User: My target is phosphoribosyl-AMP cyclohydrolase from an Omnitrophica bacterium: MPSITEAVSFSSHGVLPAIVQDYDTGEVIVFGYVNPEALERTAETGLTHLYNRQEKDLKPYGEDSGRVQHVKSIHLSKDSDSILIKVTQSFPPDQPRPRSKFNLRWRPESSSWVEESERGFTPQPSTPQQRTD
My starting minibinder has 91 residues: MSEEKAEEIKRRVAERYEKFIKSGKPVSAVKLDYGGATIRVVFDKSKDYILVAVKSKVPKKGVPINNSYRAKTPEEAAKIAIDYFKKLDEN

In silico complex, binder last:
Amino acid sequence: MPSITEAVSFSSHGVLPAIVQDYDTGEVIVFGYVNPEALERTAETGLTHLYNRQEKDLKPYGEDSGRVQHVKSIHLSKDSDSILIKVTQSFPPDQPRPRSKFNLRWRPESSSWVEESERGFTPQPSTPQQRTD
Amino acid sequence: MSEEKAEEIKRRVAERYEKFIKSGKPVSAVKLDYGGATIRVVFDKSKDYILVAVKSKVPKKGVPINNSYRAKTPEEAAKIAIDYFKKLDEN
Repeated sequence: MPSITEAVSFSSHGVLPAIVQDYDTGEVIVFGYVNPEALERTAETGLTHLYNRQEKDLKPYGEDSGRVQHVKSIHLSKDSDSILIKVTQSFPPDQPRPRSKFNLRWRPESSSWVEESERGFTPQPSTPQQRTD
Repeated sequence: MSEEKAEEIKRRVAERYEKFIKSGKPVSAVKLDYGGATIRVVFDKSKDYILVAVKSKVPKKGVPINNSYRAKTPEEAAKIAIDYFKKLDEN
């Protein structure tokens, strides 16, 4: 059977860029890399695997926190040199956390990077609550 | 969950494990769906544990909607999956 790595253009260092996107919201969650093994494991298990040069043990992304990413779909760029992994995420409603690694916004008016995620928490739709900490 | 569904889960996990052990593949997984939740049981020849990854679209008090567990045997992995699915039924 054809492998998912067939026709993929890995770099000279044996990796390609991987964008992880929330399937339900469309938000970009993380930018990382995959090598052939990480991509094959992602396809076979349905759980995201990202290459980490400092980590010899290849395991599902987020396993150490207990919150792995469940793959909905995997897309290859037209030039075959990057992938998009669409995943479902779930966060406990009582632990508001950034859903994306892209949580700093440049504000020209103050010439500074400002953390955006502290204002981006979305309450559950059934009972909007005043959750002040 | 019915006893028949629980026995089906045990059989599916055990059969996938036996096939995985006989194969040359480094990793294999079985996907279990029940009650609006998905569980992936992952076998990996480079690990000394079986991963049980749970995800639910159904919020229930006391039931994590995204978590993972480690099992030492396919029987333990199946029990974890069954126990998780049974909690979805209790409310």
Where does it sit?

Advisor: Its four strands cover target T45, L47 and H70, with target R41, E44, E63 and the loop around S90 also in reach. All structures and effects here are computed, with no binding measured. Residues are the binder's unless marked as target.

User: In strand 4, N66 rests on target R67 and N67 grazes target G66. Is N66→G/N67→V a tighter or looser binder?

Advisor: Tighter, by prediction, so it becomes the reference. Both new residues graze target S90, and K55 gains a hydrogen bond to target T88. Valine may suit the strand, but neither mutation is isolated.

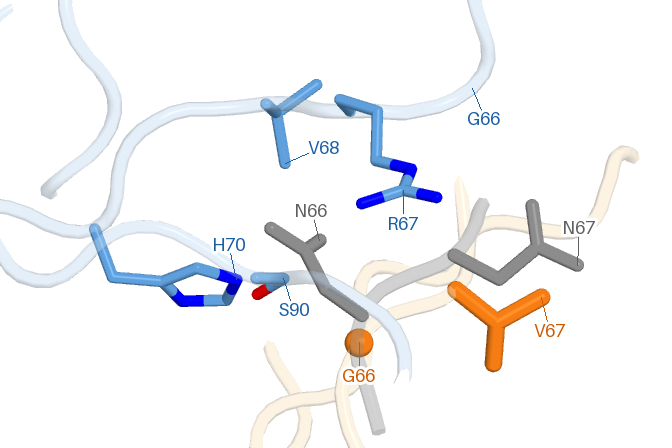
N66→G/N67→V near target G66, R67 and S90, with old side chains gray, new ones orange and target residues blue. Dashes in these pictures mark polar contacts in a single prediction; the text follows the consensus of the predictions, so the two can differ.

User: A29 in strand 1 touches target T45, and R70 in strand 4 forms a salt bridge with target E63. Is A29→P/R70→Q worth it?

Advisor: Probably not; binding is predicted to fall sharply. No reliable pose emerges. Proline may distort the strand, while glutamine gives up the charge pair.

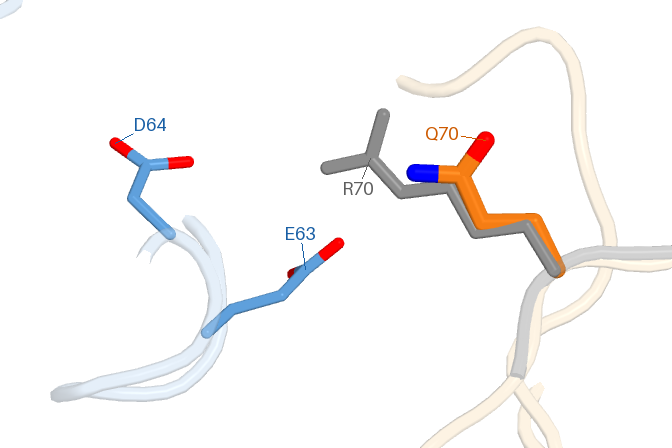
R70→Q, overlaid on the reference pose, near target E63 and D64.

User: In the loops, K25 pairs with target E44 and Y49 hydrogen-bonds to target E63. Can I order K25→R/Y49→F without losing binding?

Advisor: No, predicted binding drops steeply, and the binder's placement is uncertain. Arginine keeps the charge, so the missing tyrosine hydroxyl is the likelier cause.

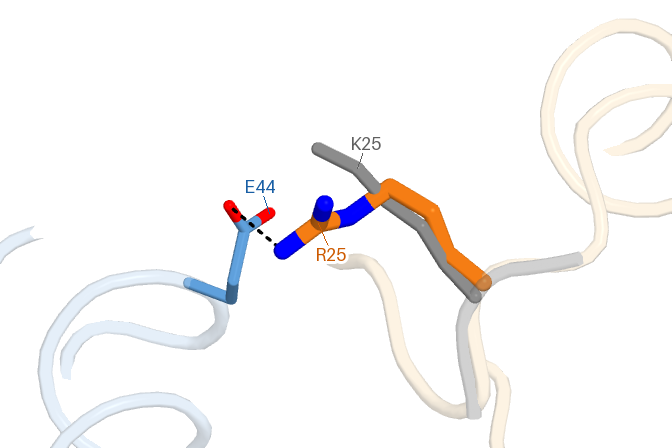
K25→R beside target E44.

User: V27 in strand 1 contacts target R41, E44 and T45; K55 in strand 3 meets target H70 and T88. Assess whether V27→L/K55→L damages binding.

Advisor: It does; modelled binding suffers. L27 keeps the same partners and L55 lies against target H70 and T88 through S90, but the hydrogen bond to target T88 and K25's salt bridge disappear. Position 27 may dislike extra bulk, though the contacts don't settle it.

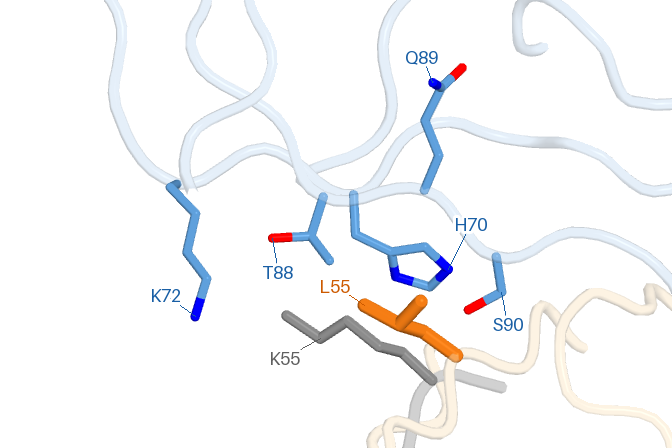
K55→L among target H70, T88, Q89 and S90.

User: V42 in strand 2 only brushes target T45 and L47. Does V27→T/V42→I tend to improve or spoil binding?

Advisor: It is predicted to spoil it badly. I42 sits more closely against both, but T27 loses target E44 and K55 loses its bond to target T88. A polar residue at 27 or added bulk at 42 may shift the sheet.

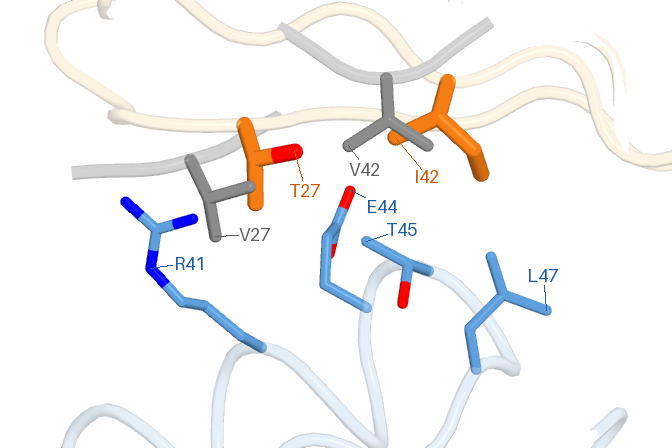
V27→T/V42→I with target R41, E44, T45 and L47.

User: A29 meets target T45, G66 grazes target S90, and R70 pairs with target E63. Does A29→V/G66→L/R70→E hold on more tightly?

Advisor: Seemingly not; its computed grip loosens greatly, leaving no dependable pose. E70 plausibly repels target E63, and the two larger side chains may add crowding.

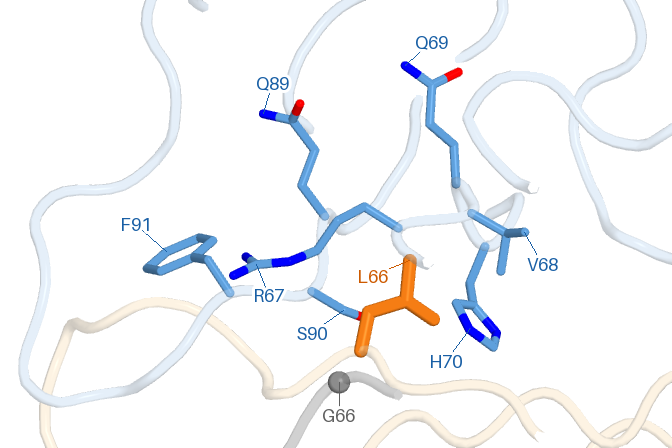
G66→L, overlaid on the reference pose, near target R67, V68 and S90.

User: V27 and A29 both lean on target T45. Is V27→N/A29→W tighter or looser than the reference?

Advisor: Far looser in the prediction, with no settled arrangement. Tryptophan probably overfills alanine's space, and asparagine may pack less well than valine.

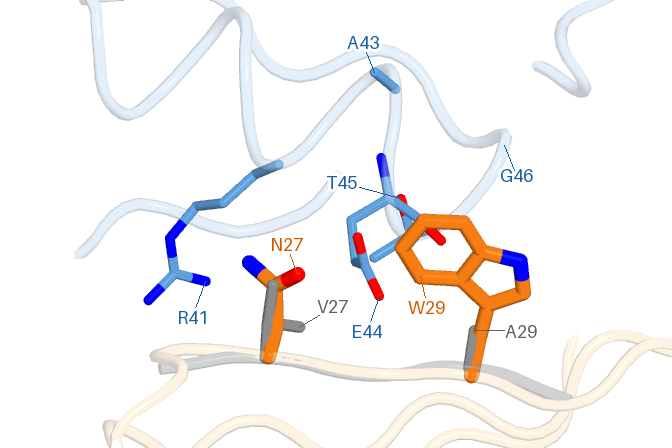
V27→N/A29→W, overlaid on the reference pose, near target R41, E44 and T45.

User: R40 in strand 2 hydrogen-bonds to target H70 and the target T45 backbone. Loop residue K47 bonds to the target L58 backbone, and V54 in strand 3 skims target H70 and S90. Is R40→L/K47→E/V54→L worthwhile?

Advisor: Probably not; a large loss of binding is predicted, and the mutant cannot be placed reliably. Leucine cannot make R40's side-chain hydrogen bonds, which may be part of the cost.

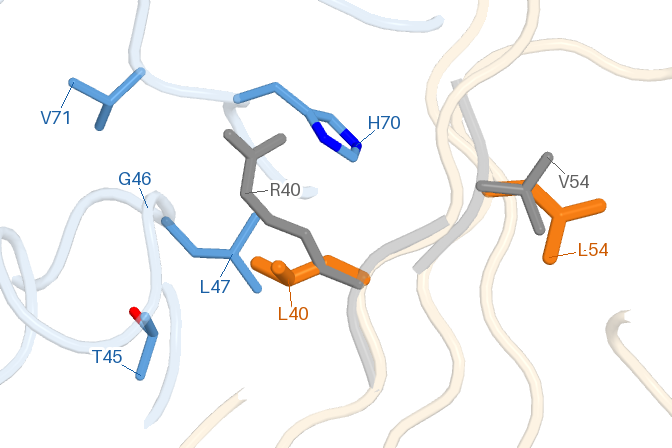
R40→L/V54→L, overlaid on the reference pose, near target T45, L47 and H70.

User: R40 also lies against target G46 and L47, and R70 has its bridge to target E63. Can I safely order R40→K/R70→Q?

Advisor: No, binding is expected to drop. K40 bonds to the target G46 backbone in place of arginine's partners, and Q70 hardly reaches target E63. Either change could be responsible.

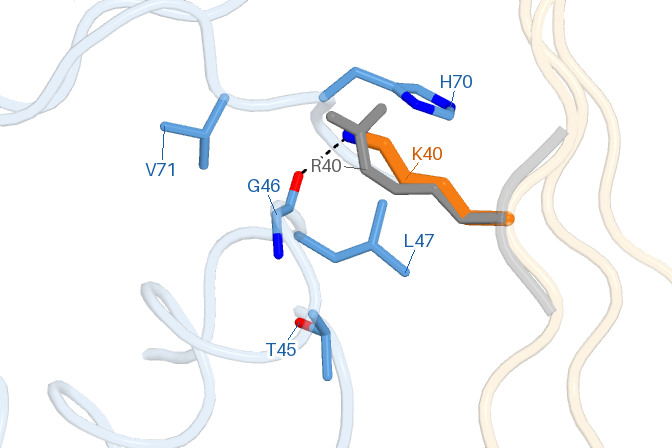
R40→K with target T45, G46, L47 and H70.

User: Assess whether R40→N/Y49→W/V54→Q damages binding, given R40's bonds to target T45 and H70 and Y49's to target E63.

Advisor: It does; predicted binding suffers heavily, and no trustworthy pose remains. Asparagine is probably too short to replace arginine, and tryptophan lacks tyrosine's hydroxyl.

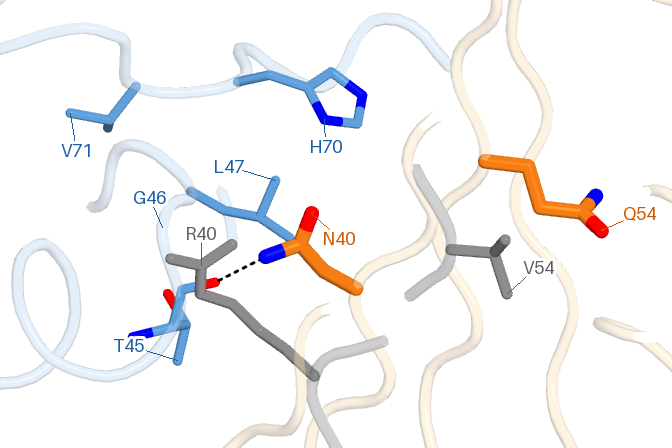
R40→N/V54→Q near target T45, L47 and H70.

User: L51 in strand 3 rests on target P60 and E63. Does changing it along with R40 and G66, as R40→E/L51→I/G66→A, improve or spoil binding?

Advisor: It spoils predicted binding severely, leaving the new contacts uncertain. Glutamate cannot donate a hydrogen bond to the target T45 backbone, a plausible cause, though the other mutations may contribute.

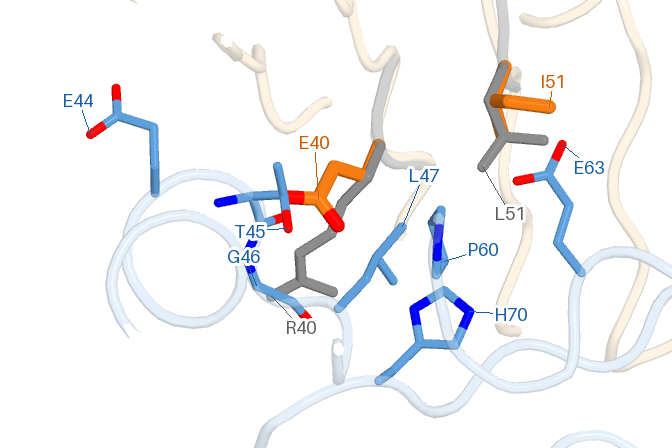
R40→E/L51→I, overlaid on the reference pose, near target T45, P60 and E63.

User: K55 bonds to target T88 but sits near the positive target K72, and G66 just reaches target S90. Does K55→L/G66→N hold on more tightly?

Advisor: Seemingly yes; predicted binding improves, making this the reference. L55 spreads across target H70, T88, Q89 and S90, and the restored N66 meets target R67, although K25's salt bridge goes. Added packing and less repulsion may explain the gain, which also casts suspicion on V27→L in the earlier pairing.

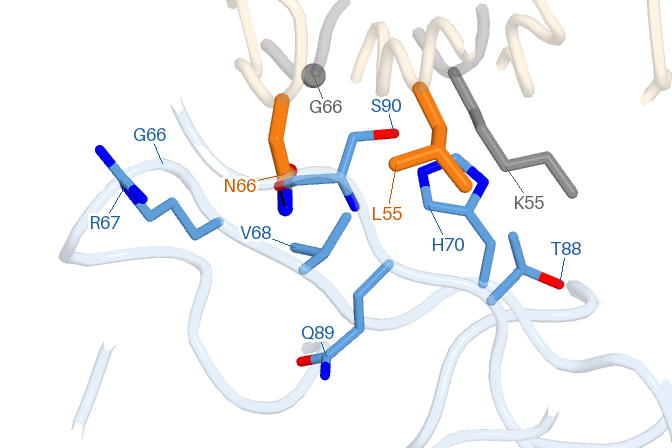
K55→L/G66→N with target R67, H70, T88 and S90.

User: V42 now sits against target T45, while A53 in strand 3, like R40, touches target L47. Is R40→Q/V42→F/A53→L worth it?

Advisor: Probably not; binding is predicted to plunge, with no convincing pose. The bulkier residues may hold the sheet off the target, and glutamine may miss R40's partners.

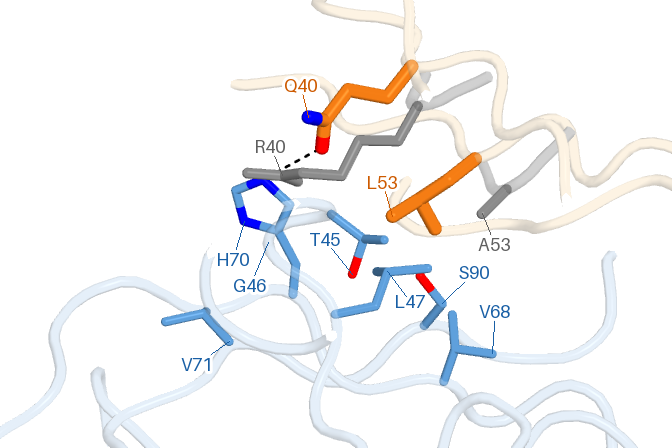
R40→Q/A53→L, overlaid on the reference pose, near target T45, L47 and H70.

User: R11 in helix 1 has no lasting target contact, K47 bonds to target L58 near the positive target R41, and loop residue I65 covers target S90 through P92. Can I order R11→K/K47→Y/I65→G without worry?

Advisor: Yes, binding is expected to improve, and this becomes the reference. K11 still makes no lasting contact, G65 only skims target S90, and V27 leaves target T45. However, Y47 and Y49 settle against target K59, S46 meets target L58, and N66 bonds to the target V68 backbone. Trading repulsion for aromatic packing at 47 may help, though no mutation is tested alone.

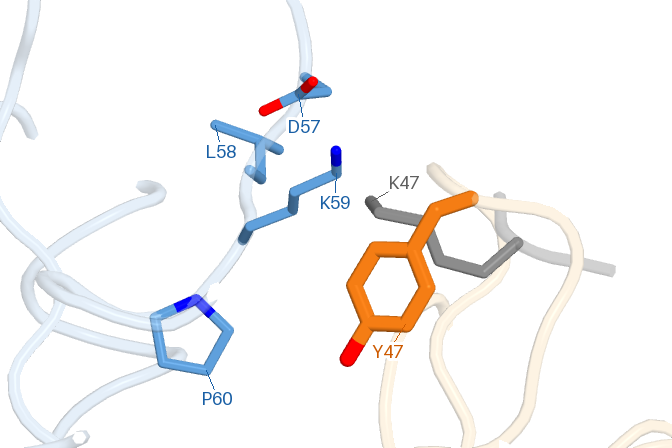
K47→Y beside target D57, L58, K59 and P60.

User: S28 in strand 1 grazes target E44, loop residue S46 bonds to the target L58 backbone, and Y49 engages target K59 and E63. Assess whether S28→N/S46→V/Y49→N damages binding.

Advisor: It does; computed binding suffers greatly. N28 changes little, V46 merely brushes target R41, and N49 loses steady contact. S68 in strand 4 also loses its bonds to target G66, suggesting that the loop helps position the whole sheet.

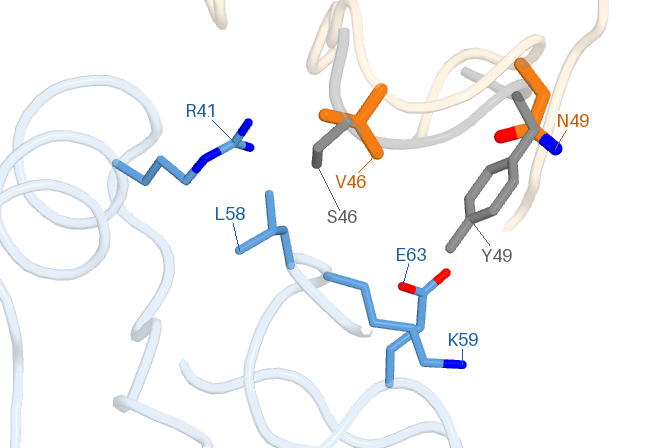
S46→V/Y49→N near target R41, L58, K59 and E63.

User: Y49 and L51 both touch target E63, while V54 skims target H70. Does Y49→F/L51→K/V54→A improve or spoil binding?

Advisor: It is predicted to spoil it badly. K51 forms a salt bridge with target E63 and A54 still skims target H70, but F49 disengages and R40's backbone bond moves from target T45 to target G46 and V71. The new charge pair apparently cannot make up for what is lost.

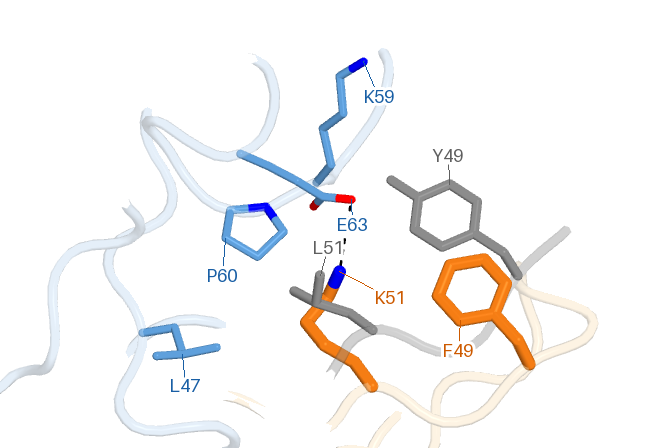
Y49→F/L51→K with target K59, P60 and E63.

User: Which design comes out best, and what does this target want?

Advisor: The best carries R11→K/K47→Y/K55→L/I65→G/N67→V and is predicted to bind far better than the start: MSEEKAEEIKKRVAERYEKFIKSGKPVSAVKLDYGGATIRVVFDKSYDYILVAVLSKVPKKGVPGNVSYRAKTPEEAAKIAIDYFKKLDEN

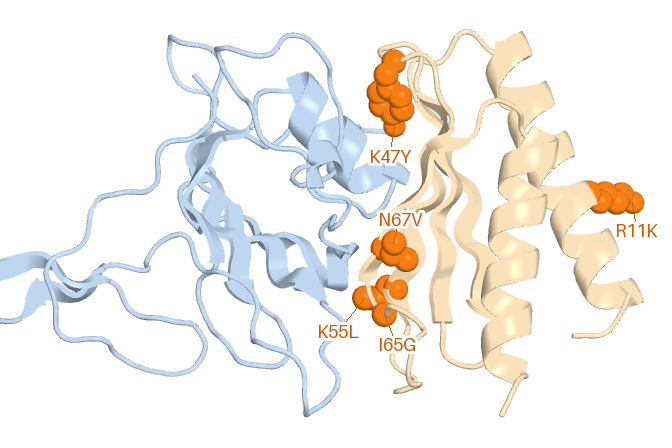
The final complex, with the target pale blue, the binder pale orange and side chains that differ from the start as orange spheres.

The predictions favor arginine at 40, bonding to target T45 and H70, tyrosine at 49, bonding to target E63, and arginine at 70, pairing with target E63 and D64. Every mutant altering one of these fares worse, though always alongside other mutations. D44 pairs with target R41, while S46, N66 and S68 hydrogen-bond to the target backbone.

They also favor compact nonpolar residues at 27, 29, 42 and 53, facing the target stretch from R41 to L47, and leucine at 51 against target P60. Tyrosine at 47 and leucine at 55 appear to suit spots where lysine faces positive target residues. They argue against bulk or proline at the compact positions, acidic residues at 40 or 70, and removing Y49's hydroxyl.